User: What chemical problem does this site on the intracellular proteinase inhibitor BsuPI domain-containing protein from Bacteroidota pose for a nanobody?

Target: MLLFSSYTVTAQRGYTEFETEDNMMVMYRWQRATFFKKDSDAVLNLRVTNQNETAVNWTYIVGFYEKGILVYQSEKNQLCFKPGQTRRGGLAGLRFSLEGMKQEDTEKEGFAWDFVTFDVEEVDSCN

Starting nanobody: DVQLVESGGGLVQAGGSLGLSCAASGTISKINIMGWYRQAPGKQREMVATSTSNGYATYADSAKGRFTISRDNAKNTVYLQMNSLKPEDTAVYYCNYRELLPGGRRIQYWGQGTQVTVSS

Predicted structure:
């Protein structure tokens, strides 16, 4: 069997690993809100997996920063994850954008996104 | 490398006040975020308050109106003033430092924690 490097440069085809904290693996990618419209807003898409052996409530707020200034903050969100469950997409509340911010803005020096809140609470089950 | 030293924890009666401080030393990024997290026995660690190096503060709902975060960038020190303390505020309080990078929390450091105990 051939050994493959873990190194990947093709961000357009998939998600990039952001970080795993409290056994919540977070993957992300930037996309245009409208595929055919080059100047449409940039959208941060998250794909999140609960790597805990228990169900968890995950409370989160996403922020965008320009040169250390918070320019966007999401609503406070909470999602329950079964053990091993992956959630993604807008119906799950895992897409974020700031009106007027374009994909090239996300590539500028001084731009960052991060979680303003990232809280994990073990629960018996998701109902 | 960044090292964080917390101080100011202790025992206080409900309704009382306590101030925490956290001094960061080492290679400090100009664009960073520092904050306070807490962990009660048997619970997961949770955010309490954070402040960006430009002074934007964010608070957990449980802290709003009672706690105030501030920072002194010349000393790379962040402070948490805690007023109207309740027994449910009892926890180990951890200082956190992270750089604000396009990829998120890749460069992040934690303090050793300081105990806060609020008696009823």
């Amino acid at each position: 069997m051939l050994l493959f490097s873990s190194y990947t440069v093709t961000a357009q085809r998939g998600y990039t690993e952001f970080e795993t904290e409290d056994n919540m693996m977070v993957m992300y990618r930037w996309q245009r809100a409208t595929f055919f419209k080059k100047d449409s807003d940039a959208v941060l898409n998250l794909r999140v997996t609960n790597q805990n052996e228990t169900a968890v409530n995950w409370t989160y707020i996403v922020g965008f920063y320009e040169k250390g200034i918070l320019v966007y903050q999401s609503e406070k969100n909470q999602l329950c994850f079964k053990p091993g469950q992956t959630r993604r997409g807008g119906l799950a509340g895992l897409r974020f954008s700031l009106e007027g911010m374009k994909q090239e803005d996300t590539e500028k020096e001084g731009f960052a996104w991060d979680f303003v809140t990232f809280d994990v609470e073990e629960v018996d089950s998701c109902n | 490398d960044v090292q964080l030293v917390e101080s100011g924890g202790g025992l206080v009666q409900a309704g009382g006040s306590l101030g925490l401080s956290c001094a960061a030393s080492g290679t400090i990024s100009k664009i960073n975020i520092m904050g306070w997290y807490r962990q009660a026995p048997g619970k997961q660690r949770e955010m309490v308050a954070t402040s960006t190096s430009n002074g934007y503060a964010t608070y957990a709902d449980s802290a709003k109106g009672r706690f105030t975060i501030s920072r002194d960038n010349a000393k790379n020190t962040v402070y948490l003033q805690m007023n109207s303390l309740k027994p449910e505020d009892t926890a180990v309080y951890y200082c956190n430092y992270r750089e604000l990078l396009p990829g998120g929390r890749r460069i992040q450091y934690w303090g050793q924690g300081t105990q806060v105990t609020v008696s009823s």

Advisor: The site mixes charged, aromatic and aliphatic side chains, largely on strands and loops. A binder must cover nonpolar surface while compensating polar groups for the water they lose. All structures and outcomes here are computed, not measured.

Numbering is sequential along each chain, not by an antibody scheme. Initially, the binder's CDR2 loop lies against target Tyr65 and Leu70, while Arg98 in its CDR3 forms a salt bridge with target Asp114. Each trial makes substitutions in the baseline, the best binder so far.

User: What do Thr52→Lys and Pro102→Arg do?

Advisor: Computed binding goes down sharply. In the baseline, CDR2's Thr52 rests on target Tyr65 and hydrogen-bonds to the target's Gly68 backbone, while CDR3's Pro102 grazes target Phe111. The variant cannot be placed reliably, so the cause is unclear.

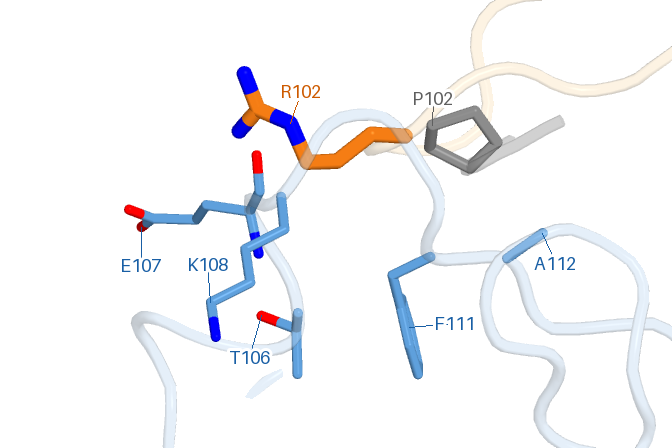
Pro102→Arg near target Lys108 and Phe111, with the old side chain gray, the new orange and target residues blue. Here and below, any dashes link polar atoms that lie close in one sampled model; the text follows the consensus of the predictions, so the two can differ.

User: And Asn54→Phe, Tyr56→Arg, Arg105→Trp and Arg106→Tyr?

Advisor: The set is computed to be strongly unfavorable, with no dependable pose. Phenylalanine cannot reproduce Asn54's side-chain hydrogen bonds to the target backbone at Lys67 and Gly68. Tyr56's packing against target Leu70 and both arginines' contact with target Phe18 may also suffer.

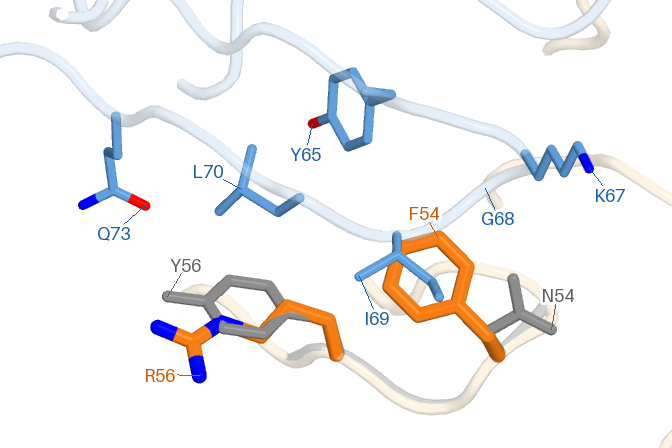
Tyr56→Arg and Asn54→Phe, overlaid on the earlier pose, near target Gly68 and Leu70.

User: What about Arg105→Gly alone?

Advisor: Computed binding goes down. This CDR3 arginine only brushes target Phe18, and the variant's placement is uncertain, so contacts explain little. Glycine may make the loop too flexible.

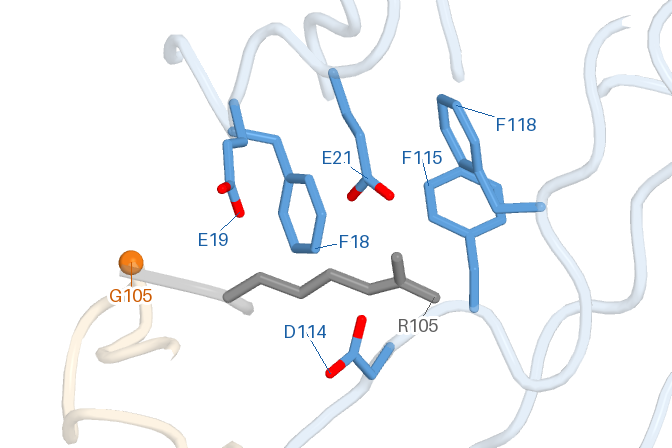
Arg105→Gly, overlaid on the earlier pose, near target Phe18.

User: How do Ile33→Leu and Arg106→Asp fare?

Advisor: Computed binding drops steeply. Beforehand, CDR1's Ile33 skims target Tyr65 and Arg106 lies against target Phe18; afterward, no reliable pose emerges. Nearby target acids might repel aspartate, but its effect is not isolated.

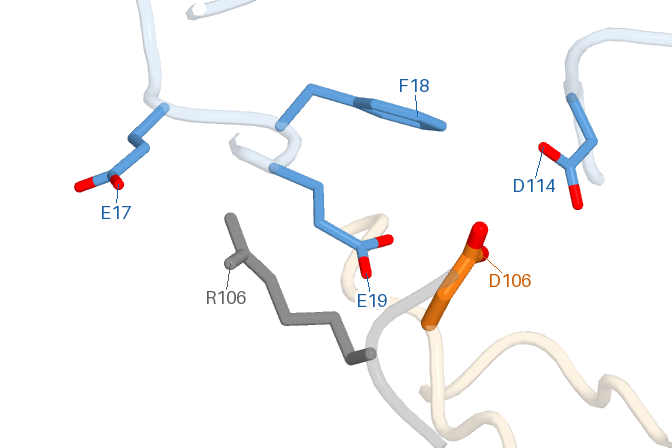
Arg106→Asp, overlaid on the earlier pose, near target Phe18, Glu19 and Asp114.

User: What of Asn54→Asp, Thr58→Ser, Leu101→Val and Arg105→Tyr?

Advisor: Together they are computed to be very unfavorable, leaving the new contacts uncertain. Serine lacks Thr58's methyl group, possibly costing packing against target Val116, and valine shortens a side chain that just reaches target Phe111 and Ala112. No single substitution can be blamed.

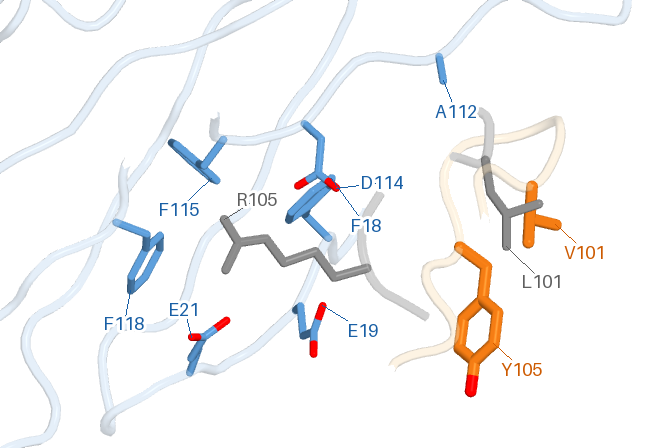
Arg105→Tyr and Leu101→Val, overlaid on the earlier pose, near target Phe18 and Ala112.

User: And Leu100→Asn?

Advisor: Computed binding falls. Leu100 in CDR3 nestles against target Tyr65 and Ala112. The variant has no trustworthy pose, but a polar amide probably suits that nonpolar patch less well.

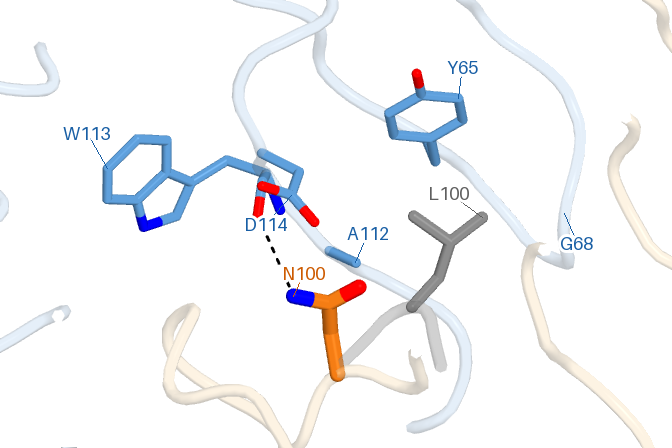
Leu100→Asn near target Tyr65 and Ala112.

User: What happens with Ser53→Ile, Leu101→Tyr, Arg105→Phe and Arg106→Lys?

Advisor: Computed binding goes up, and all four enter the baseline. Lys106 trades packing against target Phe18 for salt bridges with target Glu19 and Asp114. Ile53 newly grazes target Gly68, Tyr101 keeps leucine's light contacts, and Phe105 has no steady partner.

Elsewhere, the binder's Gly104 backbone gains a hydrogen bond to target Tyr28, while Thr52 loses its packing against target Tyr65 and Asn54 its bond to target Lys67. Charge pairing plausibly helps, though the credit belongs to the set.

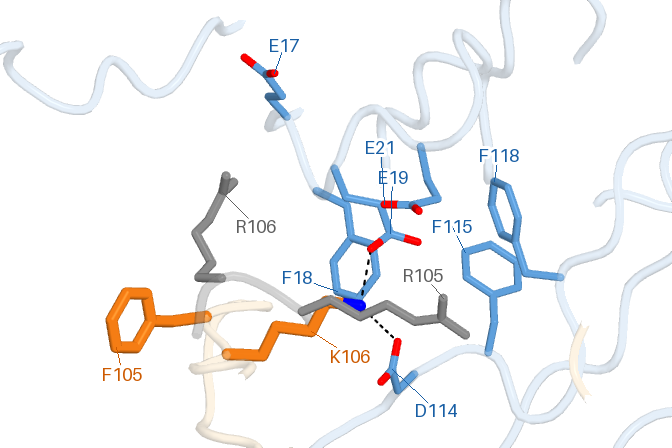
Arg106→Lys and Arg105→Phe near target Phe18, Glu19 and Asp114.

User: And Asn54→Asp with Phe105→Arg?

Advisor: The pair is computed to be favorable and is carried forward. Binder position 54 leans on target Ile69 either way, and 105 still lacks a steady partner, so contacts do not explain the gain.

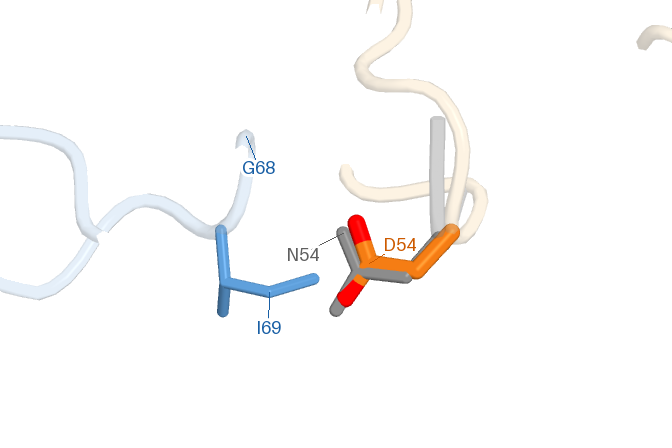
Asn54→Asp near target Gly68 and Ile69.

User: What about Tyr101→Gly and Gly103→Arg?

Advisor: Computed binding goes down sharply. Yet binder position 101 still skims target Phe111 and Ala112, and the backbone at 103 still bonds to target Tyr28. Relocating a glycine may change which shapes CDR3 prefers.

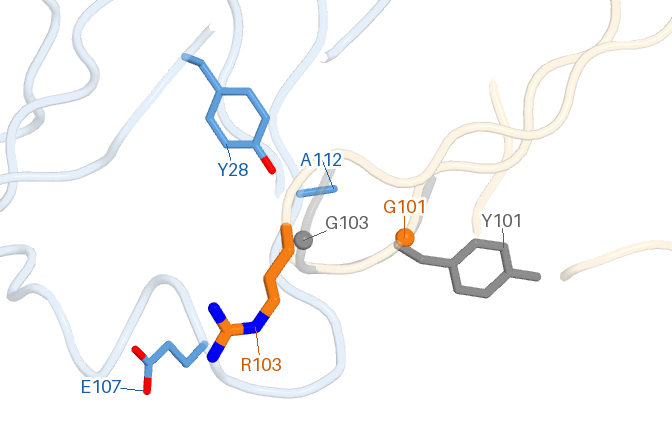
Gly103→Arg and Tyr101→Gly near target Tyr28 and Ala112.

User: How do Tyr56→Glu, Pro102→Tyr, Gly103→Arg and Gly104→Tyr fare?

Advisor: They are computed to be strongly unfavorable, with no reliable placement. Both baseline glycines hydrogen-bond through their backbones to target Tyr28. Three bulky replacements might crowd this loop, while glutamate could be a poorer partner for target Leu70.

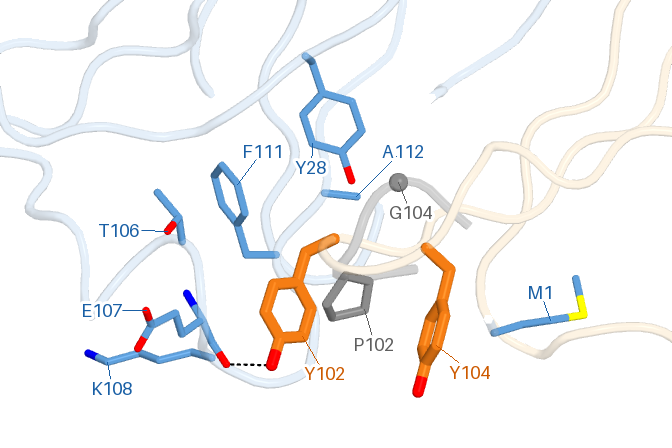
Pro102→Tyr and Gly104→Tyr near target Tyr28 and Phe111.

User: And Ile33→Phe, Thr58→Gln and Gly104→Ile?

Advisor: Computed binding falls a long way. Phe33 retains packing against target Tyr65, and Ile104 the backbone bond to target Tyr28. Gln58 leaves target Val116 to hydrogen-bond with target Tyr65. The pose shifts, adding some contacts but breaking the salt bridge from framework Asp61 to target Lys76. The new contacts apparently fail to compensate.

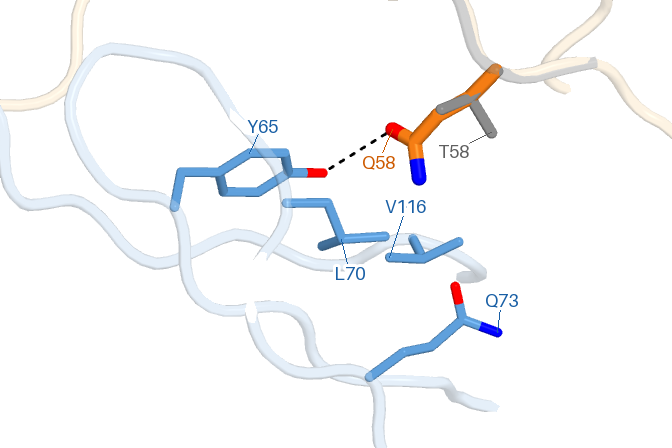
Thr58→Gln near target Tyr65 and Val116, with the old binder overlaid on the new pose.

User: What does Tyr101→Ile do?

Advisor: It is computed to be unfavorable. Tyrosine's light contacts with target Phe111 and Ala112 disappear, as does Gly104's bond to target Tyr28, although Lys106 gains packing against target Phe18. Isoleucine branches close to the backbone, which may reshape the loop.

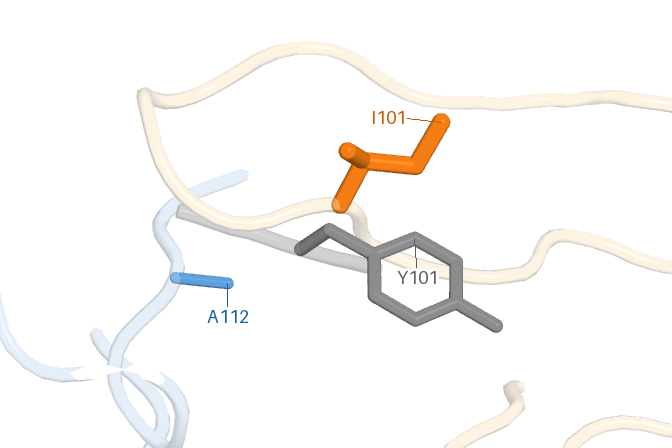
Tyr101→Ile near target Ala112.

User: What of Ile33→Trp, Thr52→Asn, Thr58→Asn and Gly104→Ala?

Advisor: Computed binding drops heavily, and the pose becomes uncertain. Tryptophan might be too large where Ile33 meets target Tyr65, and asparagine too polar where Thr58 meets target Val116, but neither is tested alone.

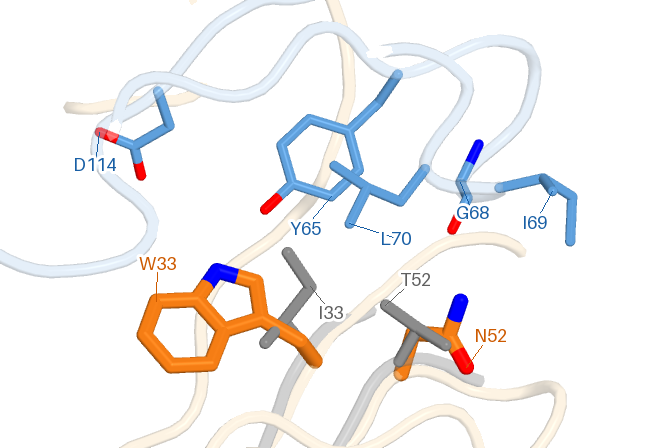
Thr52→Asn and Ile33→Trp, overlaid on the earlier pose, near target Tyr65 and Gly68.

User: And Ile33→Leu, Asp54→Asn, Tyr101→Ala and Gly103→Asp?

Advisor: This combination is computed to be very unfavorable. The baseline residues touch target Tyr65, Ile69, Phe111 and Tyr28, respectively. With no dependable pose for the variant, the loss cannot be traced to any one contact.

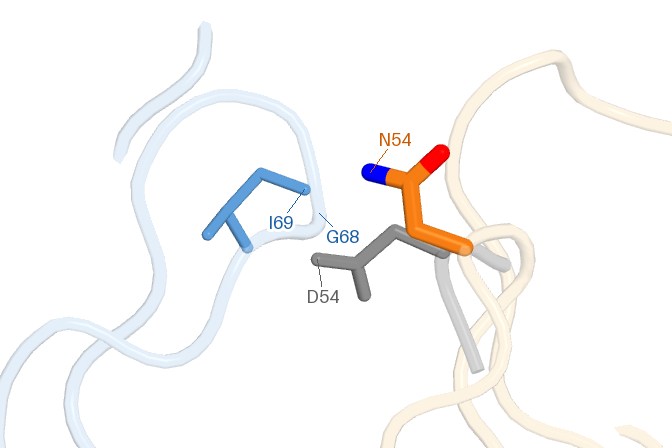
Asp54→Asn, overlaid on the earlier pose, near target Gly68 and Ile69.

User: What about Tyr56→His, Pro102→Thr and Lys106→Arg?

Advisor: Computed binding goes up, making this the baseline. His56 preserves packing against target Leu70. Where proline only skims the surface, Thr102 rests on target Glu107 and hydrogen-bonds to the target backbone at Lys108 and Phe111. Threonine offers a hydroxyl and a backbone NH, both absent from proline.

Arg106 keeps lysine's salt bridges and adds one to target Glu21, plus packing and a backbone hydrogen bond with target Phe18. Its broad guanidinium group suits clustered acids. Either network could contribute.

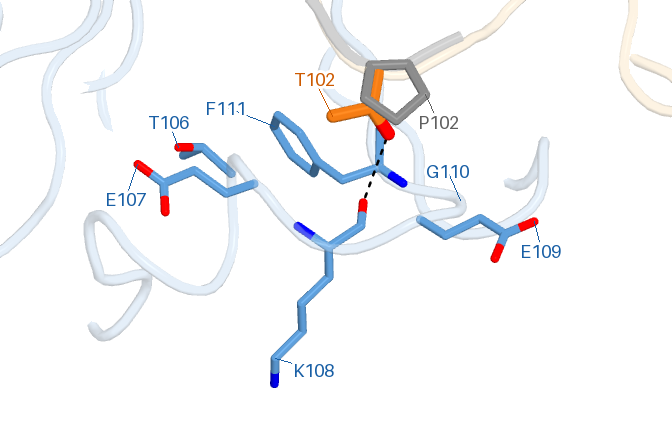
Pro102→Thr near target Glu107, Lys108 and Phe111.

User: And His56→Phe with Thr102→Pro?

Advisor: Computed binding goes down steeply. Phe56 still meets target Leu70, but Pro102 forfeits threonine's hydrogen bonds, and Gly104's bond to target Tyr28 disappears. That suggests position 102 matters, without isolating it.

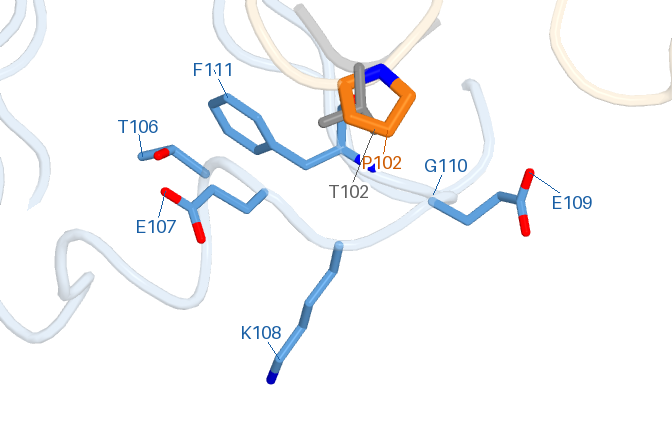
Thr102→Pro near target Lys108 and Phe111.

User: How do Tyr101→Ala, Arg105→Asp and Arg106→Gly fare?

Advisor: They are computed to be strongly unfavorable. In this baseline Arg105 forms a salt bridge with target Glu17, which aspartate loses. Gly106 retains none of arginine's contacts, and Gly104's bond to target Tyr28 goes too, while Ala101 keeps its light contacts. Losing positive charge beside an acidic strand is a likely cause.

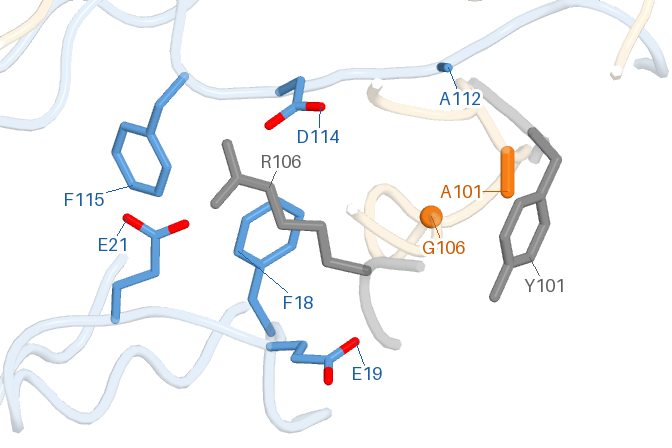
Arg106→Gly and Tyr101→Ala near target Glu19, Glu21, Ala112 and Asp114.

User: What does Ile31→Ser do?

Advisor: Computed binding rises, and serine joins the baseline. This CDR1 position exchanges packing against target Lys67 for a hydrogen bond to the target's Gly68 backbone, which a small hydroxyl side chain seems to suit. Leu100 gains packing against target Gly68 and Thr102 against target Lys108, while framework Gln44 loses its packing against target Val120.

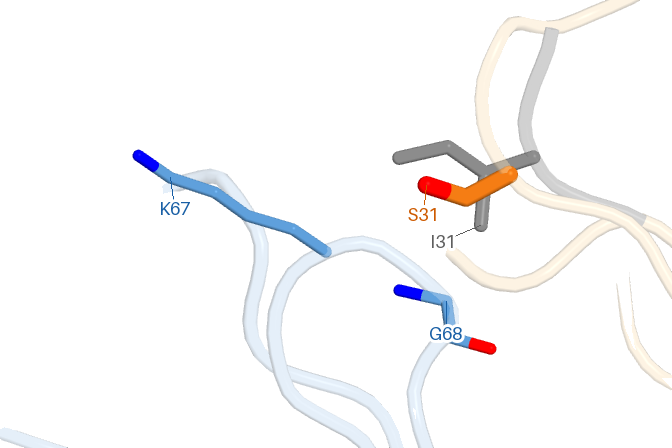
Ile31→Ser near target Lys67 and Gly68.

User: Which design is best overall?

Advisor: This baseline, whose computed binding is far above the start's. It carries Ile31→Ser, Ser53→Ile, Asn54→Asp, Tyr56→His, Leu101→Tyr and Pro102→Thr.

Final nanobody: DVQLVESGGGLVQAGGSLGLSCAASGTISKSNIMGWYRQAPGKQREMVATSTIDGHATYADSAKGRFTISRDNAKNTVYLQMNSLKPEDTAVYYCNYRELYTGGRRIQYWGQGTQVTVSS

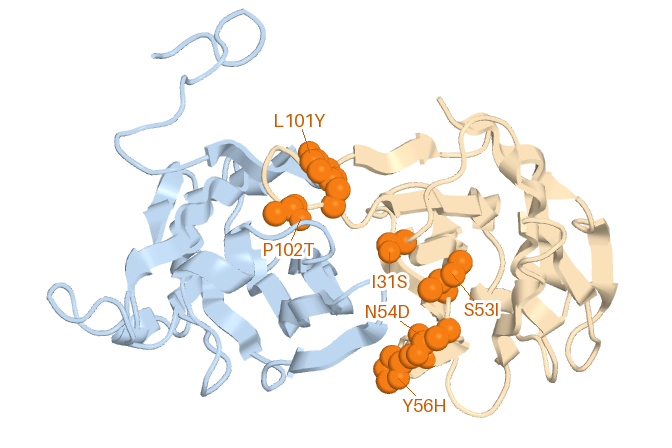
The final complex, with the target pale blue, the binder pale orange and side chains that differ from the start as orange spheres.

User: What does this target want from a binder?

Advisor: The predictions favor positive CDR3 side chains at 98, 105 and 106, facing target Glu17, Glu19, Glu21 and Asp114, and small hydroxyl side chains at 31 and 102 to bond with target backbone. They favor keeping Ile33 and Leu100 against target Tyr65, a ring at 56 against target Leu70, Thr58 against target Val116, and Asp61 paired with target Lys76.

In the binder, they disfavor asparagine at 100, isoleucine at 101 and glycine at 105, each tested alone. On the weaker evidence of combined substitutions, they also argue against acids at 105 or 106, proline at 102, and replacing Gly103 or Gly104 beside target Tyr28.